The target is a bacterial 4-carboxymuconolactone decarboxylase.

Target sequence: MDKVTAGRDAMSKFAPKFAELNDDVLFGEVWARKDKLSPRDRSLITVSALMASGILDTSLLHHIERAKANGVTATEMSEAPTQLAFYAGWPKAWAALRMAKDVYGEE

Starting nanobody, numbered sequentially along its chain: EVQLVESGGGLVQPGGSLTLSCAASGFTVSNAFMAWYRQAPGKKRELVAYITSSGRTYYMKSVKGRFTISRDNAKNSVYLQMNSLRAEDTAVYYCAAVTDYIFEEYWGQGTLVTVSS

Predicted structure:
Amino acid sequence: MDKVTAGRDAMSKFAPKFAELNDDVLFGEVWARKDKLSPRDRSLITVSALMASGILDTSLLHHIERAKANGVTATEMSEAPTQLAFYAGWPKAWAALRMAKDVYGEE
Amino acid sequence: EVQLVESGGGLVQPGGSLTLSCAASGFTVSNAFMAWYRQAPGKKRELVAYITSSGRTYYMKSVKGRFTISRDNAKNSVYLQMNSLRAEDTAVYYCAAVTDYIFEEYWGQGTLVTVSS
């Protein structure tokens, strides 16, 4: 298992503790607890949280692509924003579905 | 500091070819989701292609078969080879990155591609 250094590489001069927690705790411990919650479920939760919070930029596209790589199906990724539209708002769901269509849809 | 610097844009005739380059600094392209977007005057920015850290790729329907995204890890760069260019491909092309573990979004300043006879 490769050690994550991306947080340190990007942020250690300004926010060294945040960078450490990102690399060692978020990715080194939380994401590594695959026997407690699968990477698939963690990715679906992450996409859902970002969509609901209104983070609708390319980072959401990246997380949707990671969810596909972790085994979230096209049907599941269509259903999650559909449900969340009623709780988080329709414009956010539209934005997420457009990204998901690119990742999961036709070529 | 993170930077993405696009180059390779210019004026080209329909049917011609261009290679766009995106040189990255401050992070490693092999650990990032790398994408090309384009924006034509009066239109919304649209996703053209991406390549993931593991090498999975995507192309928008109108460019599939004509454009190729690639990565050169030694030069820390991403390329968009554009063949069979059409007038509709005229746009400012932007390189974008999202790093794998911090999910930080970065954008280049863009490079203009003009396809006209």
């Amino acid at each position: 298992m490769d050690k994550v250094t991306a947080g340190r590489d990007a942020m250690s001069k300004f926010a060294p503790k945040f960078a450490e927690l990102n690399d060692d705790v978020l990715f080194g411990e939380v994401w590594a607890r695959k026997d407690k919650l699968s990477p698939r479920d963690r990715s679906l939760i992450t996409v859902s949280a970002l969509m609901a919070s209104g983070i609708l930029d390319t980072s959401l596209l990246h997380h949707i692509e990671r969810a596909k790589a972790n085994g979230v199906t096209a049907t599941e990724m269509s259903e999650a924003p559909t449900q969340l539209a009623f709780y988080a708002g329709w414009p956010k769901a539209w934005a997420a579905l457009r990204m998901a269509k690119d990742v999961y849809g036709e070529e | 500091e993170v930077q993405l610097v696009e180059s390779g844009g210019g004026l080209v005739q329909p049917g011609g070819s261009l290679t766009l380059s995106c040189a990255a600094s401050g992070f490693t392209v092999s650990n990032a989701f790398m994408a090309w977007y384009r924006q034509a005057p009066g239109k919304k920015r649209e996703l053209v292609a991406y390549i993931t850290s593991s090498g999975r790729t995507y192309y928008m329907k109108s460019v599939k078969g004509r454009f190729t995204i690639s990565r050169d890890n030694a030069k820390n760069s991403v390329y968009l080879q554009m063949n069979s260019l059409r007038a509709e491909d005229t746009a400012v092309y932007y390189c974008a990155a999202v790093t794998d573990y911090i999910f930080e979004e970065y954008w280049g300043q863009g490079t203009l591609v003009t396809v006209s006879s």

All structures and changes in binding described here are computed predictions, not measurements.

Problem: What does F33→Y, in the binder's CDR1, do to the starting design?

Solution: Predicted affinity falls. F33 rests against target T58, L61, H62 and E65, whereas the mutant cannot be placed reliably on the target. Tyrosine adds only a hydroxyl, which suggests that this spot accommodates extra length or polarity poorly. The starting sequence remains the working design.

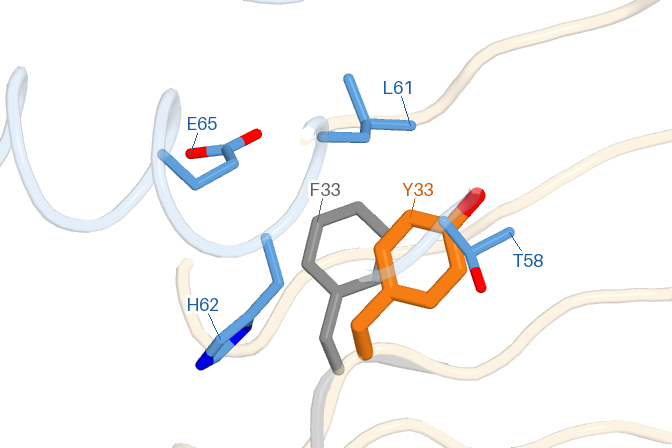
F33→Y beside target T58, L61, H62 and E65, with the old side chain gray, the new one orange and target residues blue. The close-ups each come from a single predicted structure, whose polar contacts are dashed; the discussion ignores those that don't recur across predictions.

Problem: What happens when a CDR2 mutation joins it, in F33→Y + R56→K?

Solution: Again predicted affinity falls. Binder R56 forms a salt bridge with target E65, and lysine keeps the positive charge, but the mutant's binding position is uncertain. Since F33→Y is unfavorable alone, lysine's own effect is unknown.

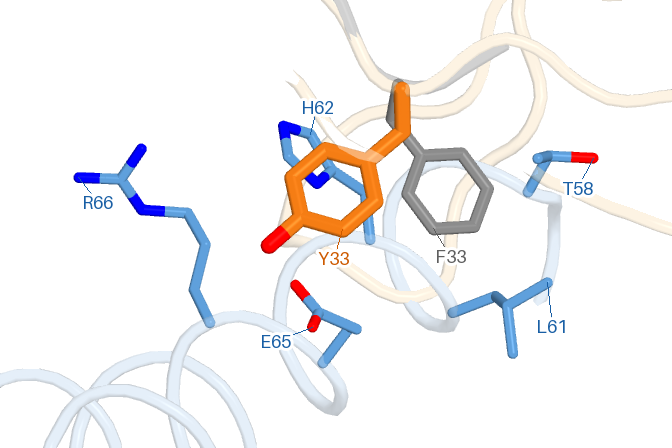
F33→Y overlaid on the earlier design's pose, near target T58, L61, H62 and E65.

Problem: How does the binder fare with two more tyrosines in CDR3, V98→Y + I102→Y?

Solution: Its predicted affinity falls. Binder V98 sits against target T58, S59 and H62, and binder I102 against target A6. No dependable complex emerges for the mutant; either ring may be too bulky for its site.

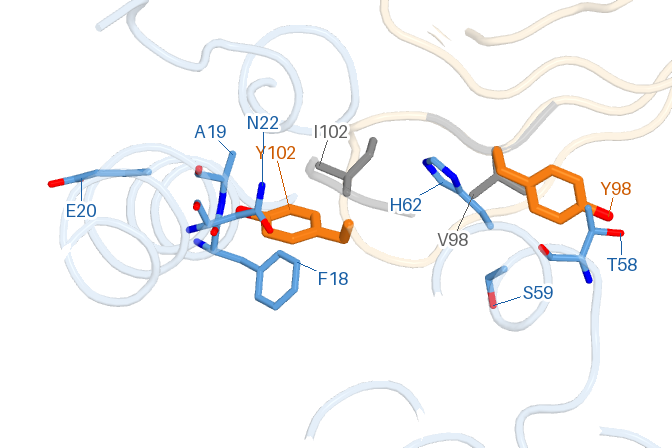
V98→Y + I102→Y superimposed on the earlier pose, with target F18, N22, T58, S59 and H62.

Problem: What comes of removing a CDR3 charge with D100→Q?

Solution: Predicted affinity holds about level, and the mutation is not kept. D100 hydrogen-bonds to target H62, while glutamine only grazes H62 and R66. Binder F103 also trades target F27 and H62 for L50. The aspartate's hydrogen bond appears dispensable.

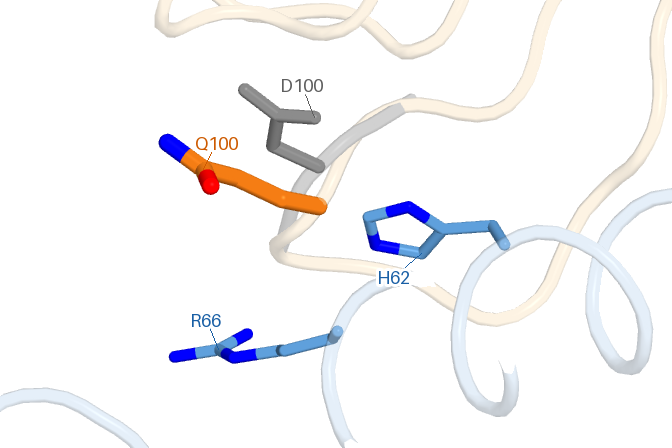
D100→Q next to target H62 and R66.

Problem: What is the effect of two histidines, F33→H + E105→H?

Solution: Predicted affinity falls. Binder E105 lies against target D57 and T58, hydrogen-bonding to both the side chain and backbone of T58. Histidine would remove the like-charge pairing with D57 but might sacrifice those bonds. With no trustworthy pose and F33 also replaced, the cause stays open.

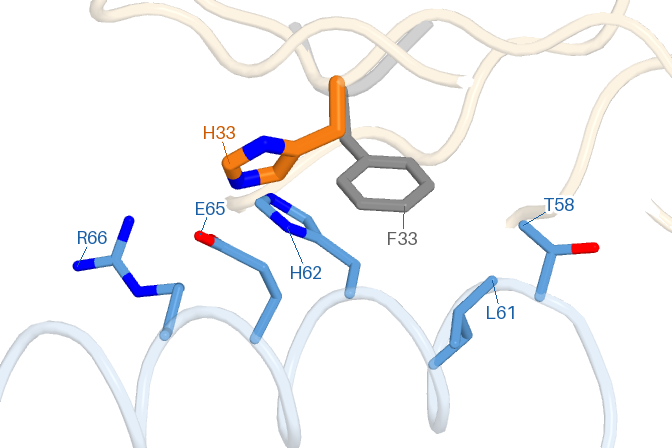
F33→H laid onto the earlier pose, beside target T58, L61, H62 and E65.

Problem: How does F33→T + I102→Y compare with the working design?

Solution: Here too predicted affinity falls, and the mutant has no well-defined placement. Threonine may be too small and polar to cover the patch around target L61 and H62, or tyrosine may crowd target A6, where isoleucine fits.

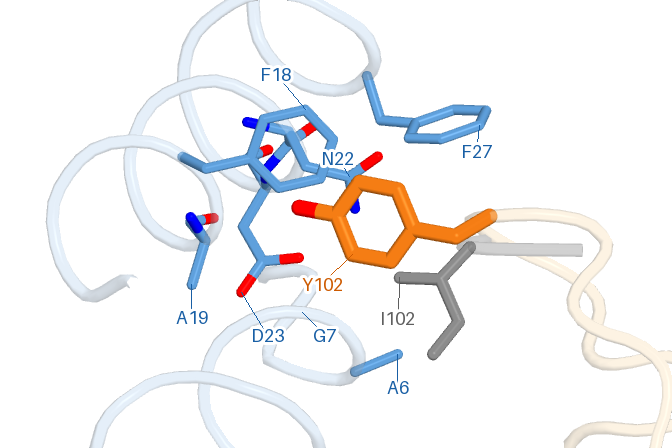
I102→Y overlaid on the earlier pose, among target A6, G7, N22 and F27.

Problem: What follows from V98→R + Y106→I, both in CDR3?

Solution: The result is a fall in predicted affinity. Binder Y106 has no lasting target contact, so a plausible cause is long, charged arginine replacing compact valine against target T58, S59 and H62. The mutant's modelled position is too uncertain to confirm this.

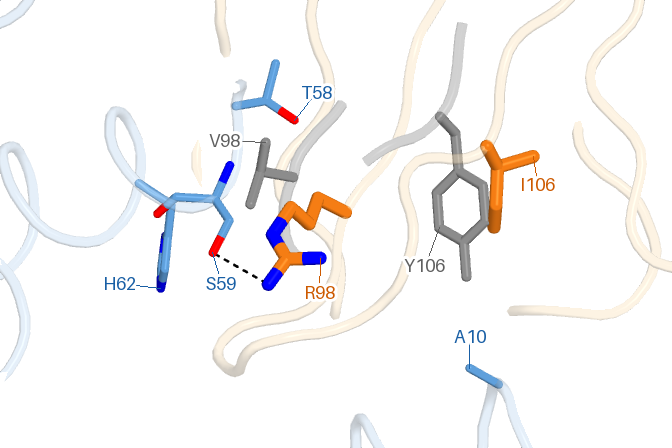
V98→R + Y106→I with target A10, T58, S59 and H62.

Problem: What about a leucine in CDR1 and a proline in CDR3, F33→L + T99→P?

Solution: Predicted affinity rises, and this mutant becomes the working design. L33 keeps only target H62 of the ring's former partners, and P99 brushes H62 where threonine had no steady contact. Binder Y50 gains target L61, and binder F103 leaves target H62 for T46 and L50, while binder Y101 loses target A6.

A smaller, still hydrophobic residue at 33 may let the surfaces settle differently, and proline may stiffen CDR3. Neither mutation can be credited separately.

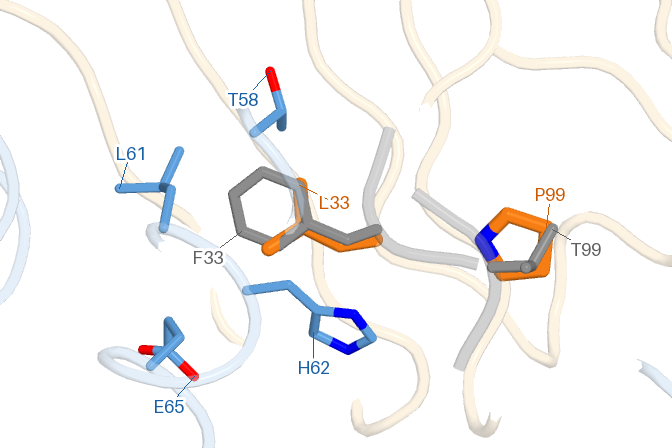
F33→L + T99→P near target T58, L61, H62 and E65.

Problem: How does this working design respond to F103→L + Y106→F?

Solution: Predicted affinity barely moves, so neither mutation is adopted. Binder F103 touches target T46, L50 and H63, of which leucine retains just L50. At binder position 106, a faint contact with target A10 disappears. A smaller hydrophobic residue seems adequate at 103, at least in this pairing.

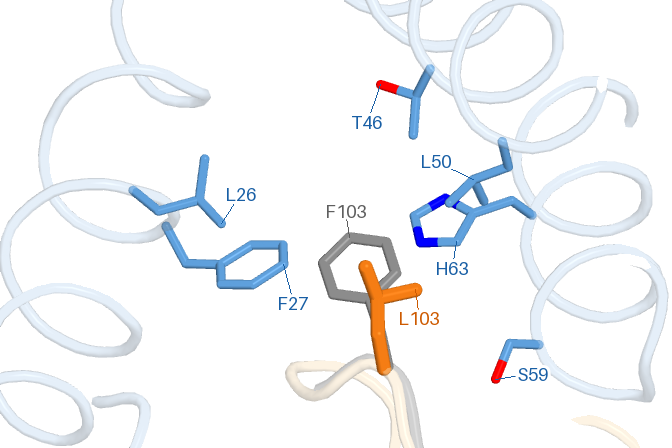
F103→L among target F27, T46, L50 and H63.

Problem: Where does V98→N + E105→Y lead?

Solution: To a steep fall in predicted affinity, with no reliable bound arrangement. Both original residues grip target T58, valine by nonpolar packing and glutamate with hydrogen bonds as well. A polar amide and a bulky ring could undo that grip from both sides, though their shares cannot be separated.

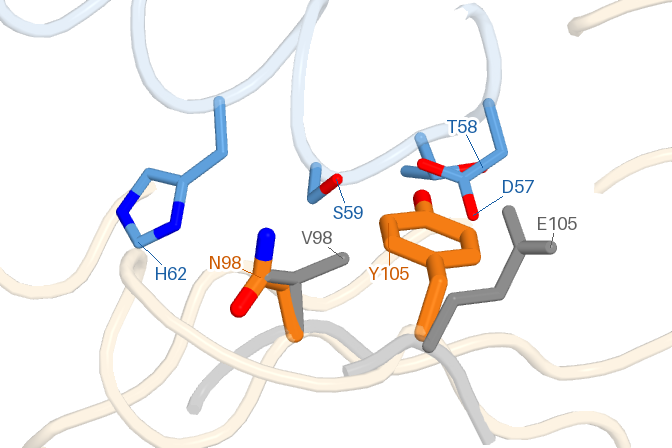
V98→N + E105→Y superimposed on the earlier pose, by target D57, T58, S59 and H62.

Problem: What does the single CDR3 mutation I102→T do?

Solution: With threonine, predicted affinity rises, and the mutation joins the working design. T102 preserves isoleucine's contact with target A6 and adds a backbone hydrogen bond to target H63. Threonine is branched like isoleucine but smaller, which may let the loop's main chain approach closely enough to bond.

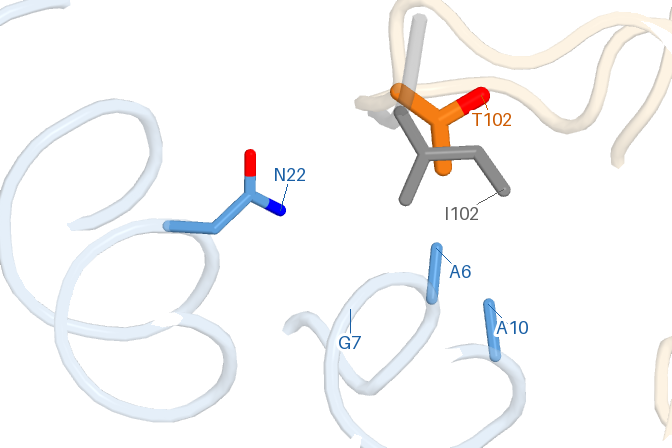
I102→T beside target A6, G7, A10 and N22.

Problem: What is the outcome of T57→I, in CDR2?

Solution: Predicted affinity is essentially unchanged, and the working design stays as it is. Neither residue at binder position 57 makes steady contact with the target. Binder Y37, in the framework, gains packing against target T58 without evident benefit.

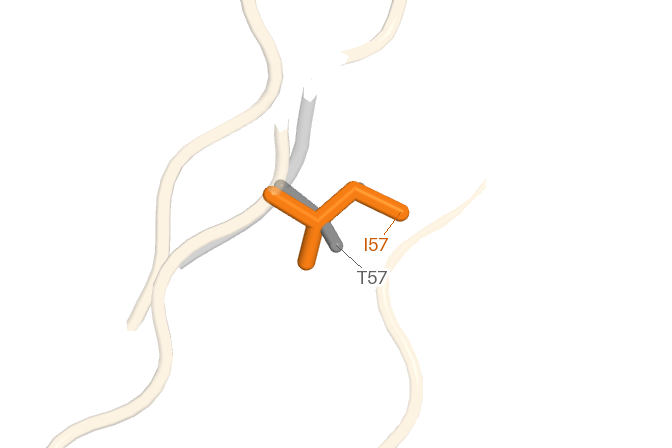
T57→I, with no target residue near enough to draw.

Problem: And what of the CDR2 pair T52→A + T57→I?

Solution: Predicted affinity rises, and both mutations are carried forward. A52 lies against target E65 as threonine did, and I57 still makes no stable contact. The gains are nearby: binder L33 reaches target L61, while binder R56 meets target V103 and hydrogen-bonds to the backbone of target D102.

Because T57→I alone is neutral, T52→A probably drives the change, by itself or together with I57. Its shorter side chain may let CDR2 sit closer.

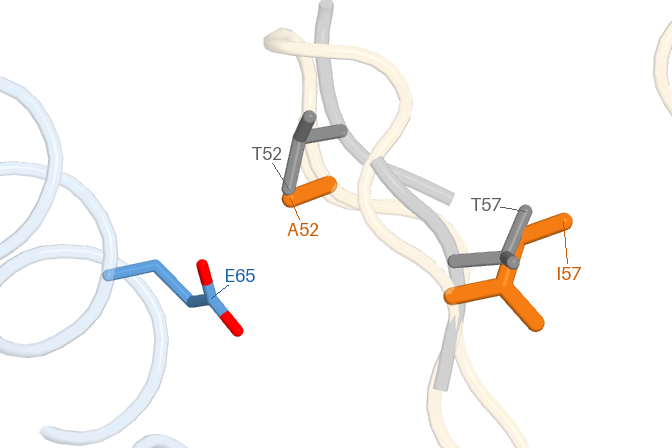
T52→A + T57→I with target E65.

Problem: How does Y101→G + T102→I, in CDR3, turn out?

Solution: Predicted affinity falls sharply. Glycine keeps the backbone hydrogen bond to target N22 but loses the tyrosine's packing against target M1, V4 and F27. Restoring isoleucine retains target A6 and forfeits the bond to target H63. Binder R56 also loses its bond to target D102, and binder F103 its contact with target F27. Reversing I102→T likely explains part of the fall, and losing the ring plausibly adds to it.

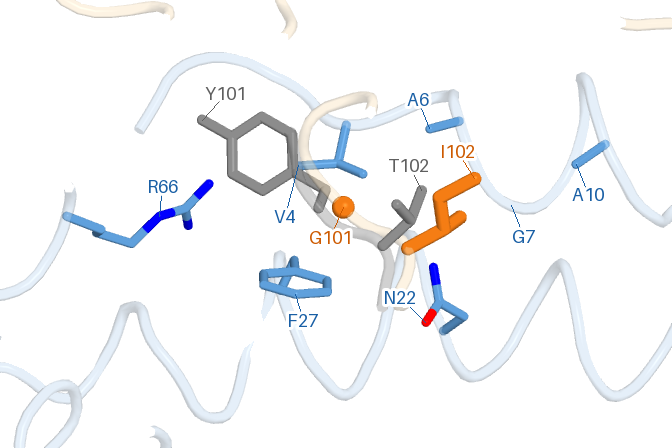
Y101→G + T102→I near target V4, A6, N22 and F27.

Problem: What do the polar replacements A52→N + F103→D bring?

Solution: A large fall in predicted affinity. Binder N52 hydrogen-bonds to target E65 and binder D103 to target H63, but the phenylalanine's packing against target F27, T46 and L50 is gone. Binder R56 loses its hold on target D102 and V103, and binder T102 its bond to target H63. The new hydrogen bonds probably cannot repay the cost of a charge in a largely nonpolar pocket, and asparagine may also displace CDR2.

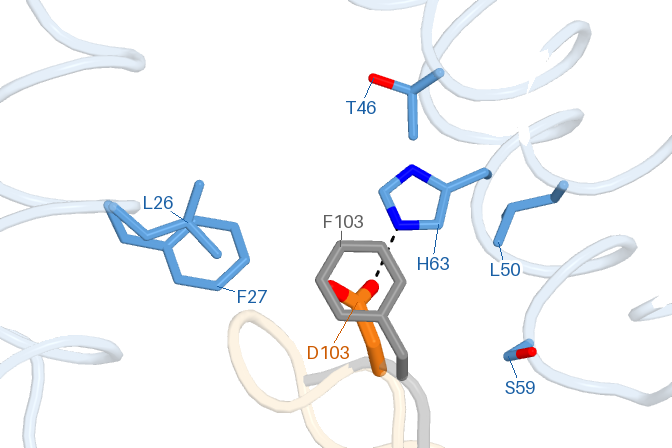
F103→D among target F27, T46, L50 and H63.

Problem: What results from P99→S + F103→M?

Solution: Predicted affinity falls a long way. Like proline, S99 only skims the target. M103 keeps target L50 and adds S59, but gives up F27, T46 and H63. Binder L33 loses target L61, and binder R56 its bonds to the backbone of target D102 and V103. A new backbone bond from binder D100 to target R66 and contact between binder Y101 and target A6 evidently do not compensate. Since leucine is tolerated at 103 in an earlier mutant, ring loss may not be the whole explanation; a looser loop without proline could contribute.

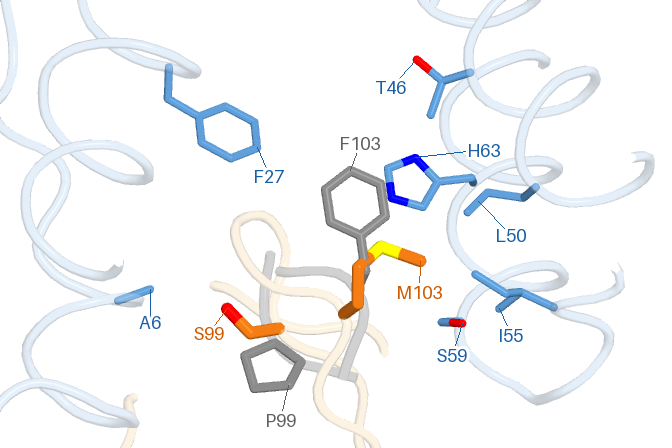
P99→S + F103→M with target A6, F27, T46, L50, S59 and H63.

The best design overall carries F33→L + T52→A + T57→I + T99→P + I102→T. Its predicted affinity is far above that of the start, and its interface is modelled with confidence.

Final sequence: EVQLVESGGGLVQPGGSLTLSCAASGFTVSNALMAWYRQAPGKKRELVAYIASSGRIYYMKSVKGRFTISRDNAKNSVYLQMNSLRAEDTAVYYCAAVPDYTFEEYWGQGTLVTVSS

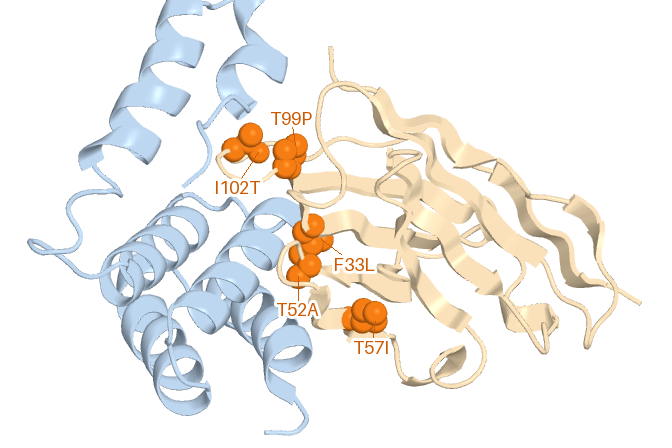
The whole final complex, with the target pale blue, the binder pale orange and side chains that differ from the start as orange spheres.

Against this target, the predictions favor a CDR3 that covers nonpolar surface: aromatic Y101 against target M1, V4 and F27, a hydrophobic residue such as F103 by target T46 and L50, and compact V98 against target T58, S59 and H62. Small T102 comes with a backbone bond to target H63, while binder E105 and Y37 hydrogen-bond to target T58.

In the other loops they favor modest nonpolar side chains: L33, tested together with P99, against target L61 and H62, and A52 against target E65. Around these, binder Y50 and R56 make polar bonds to target E65, and binder R56 and Y58 to target D102.

The predictions disfavor tyrosine at binder position 33. On the weaker evidence of paired mutations, they also argue against other polar residues at 33, bulky or polar ones at 98, serine at 99, glycine at 101, tyrosine at 102, aspartate or methionine at 103, and rings in place of E105.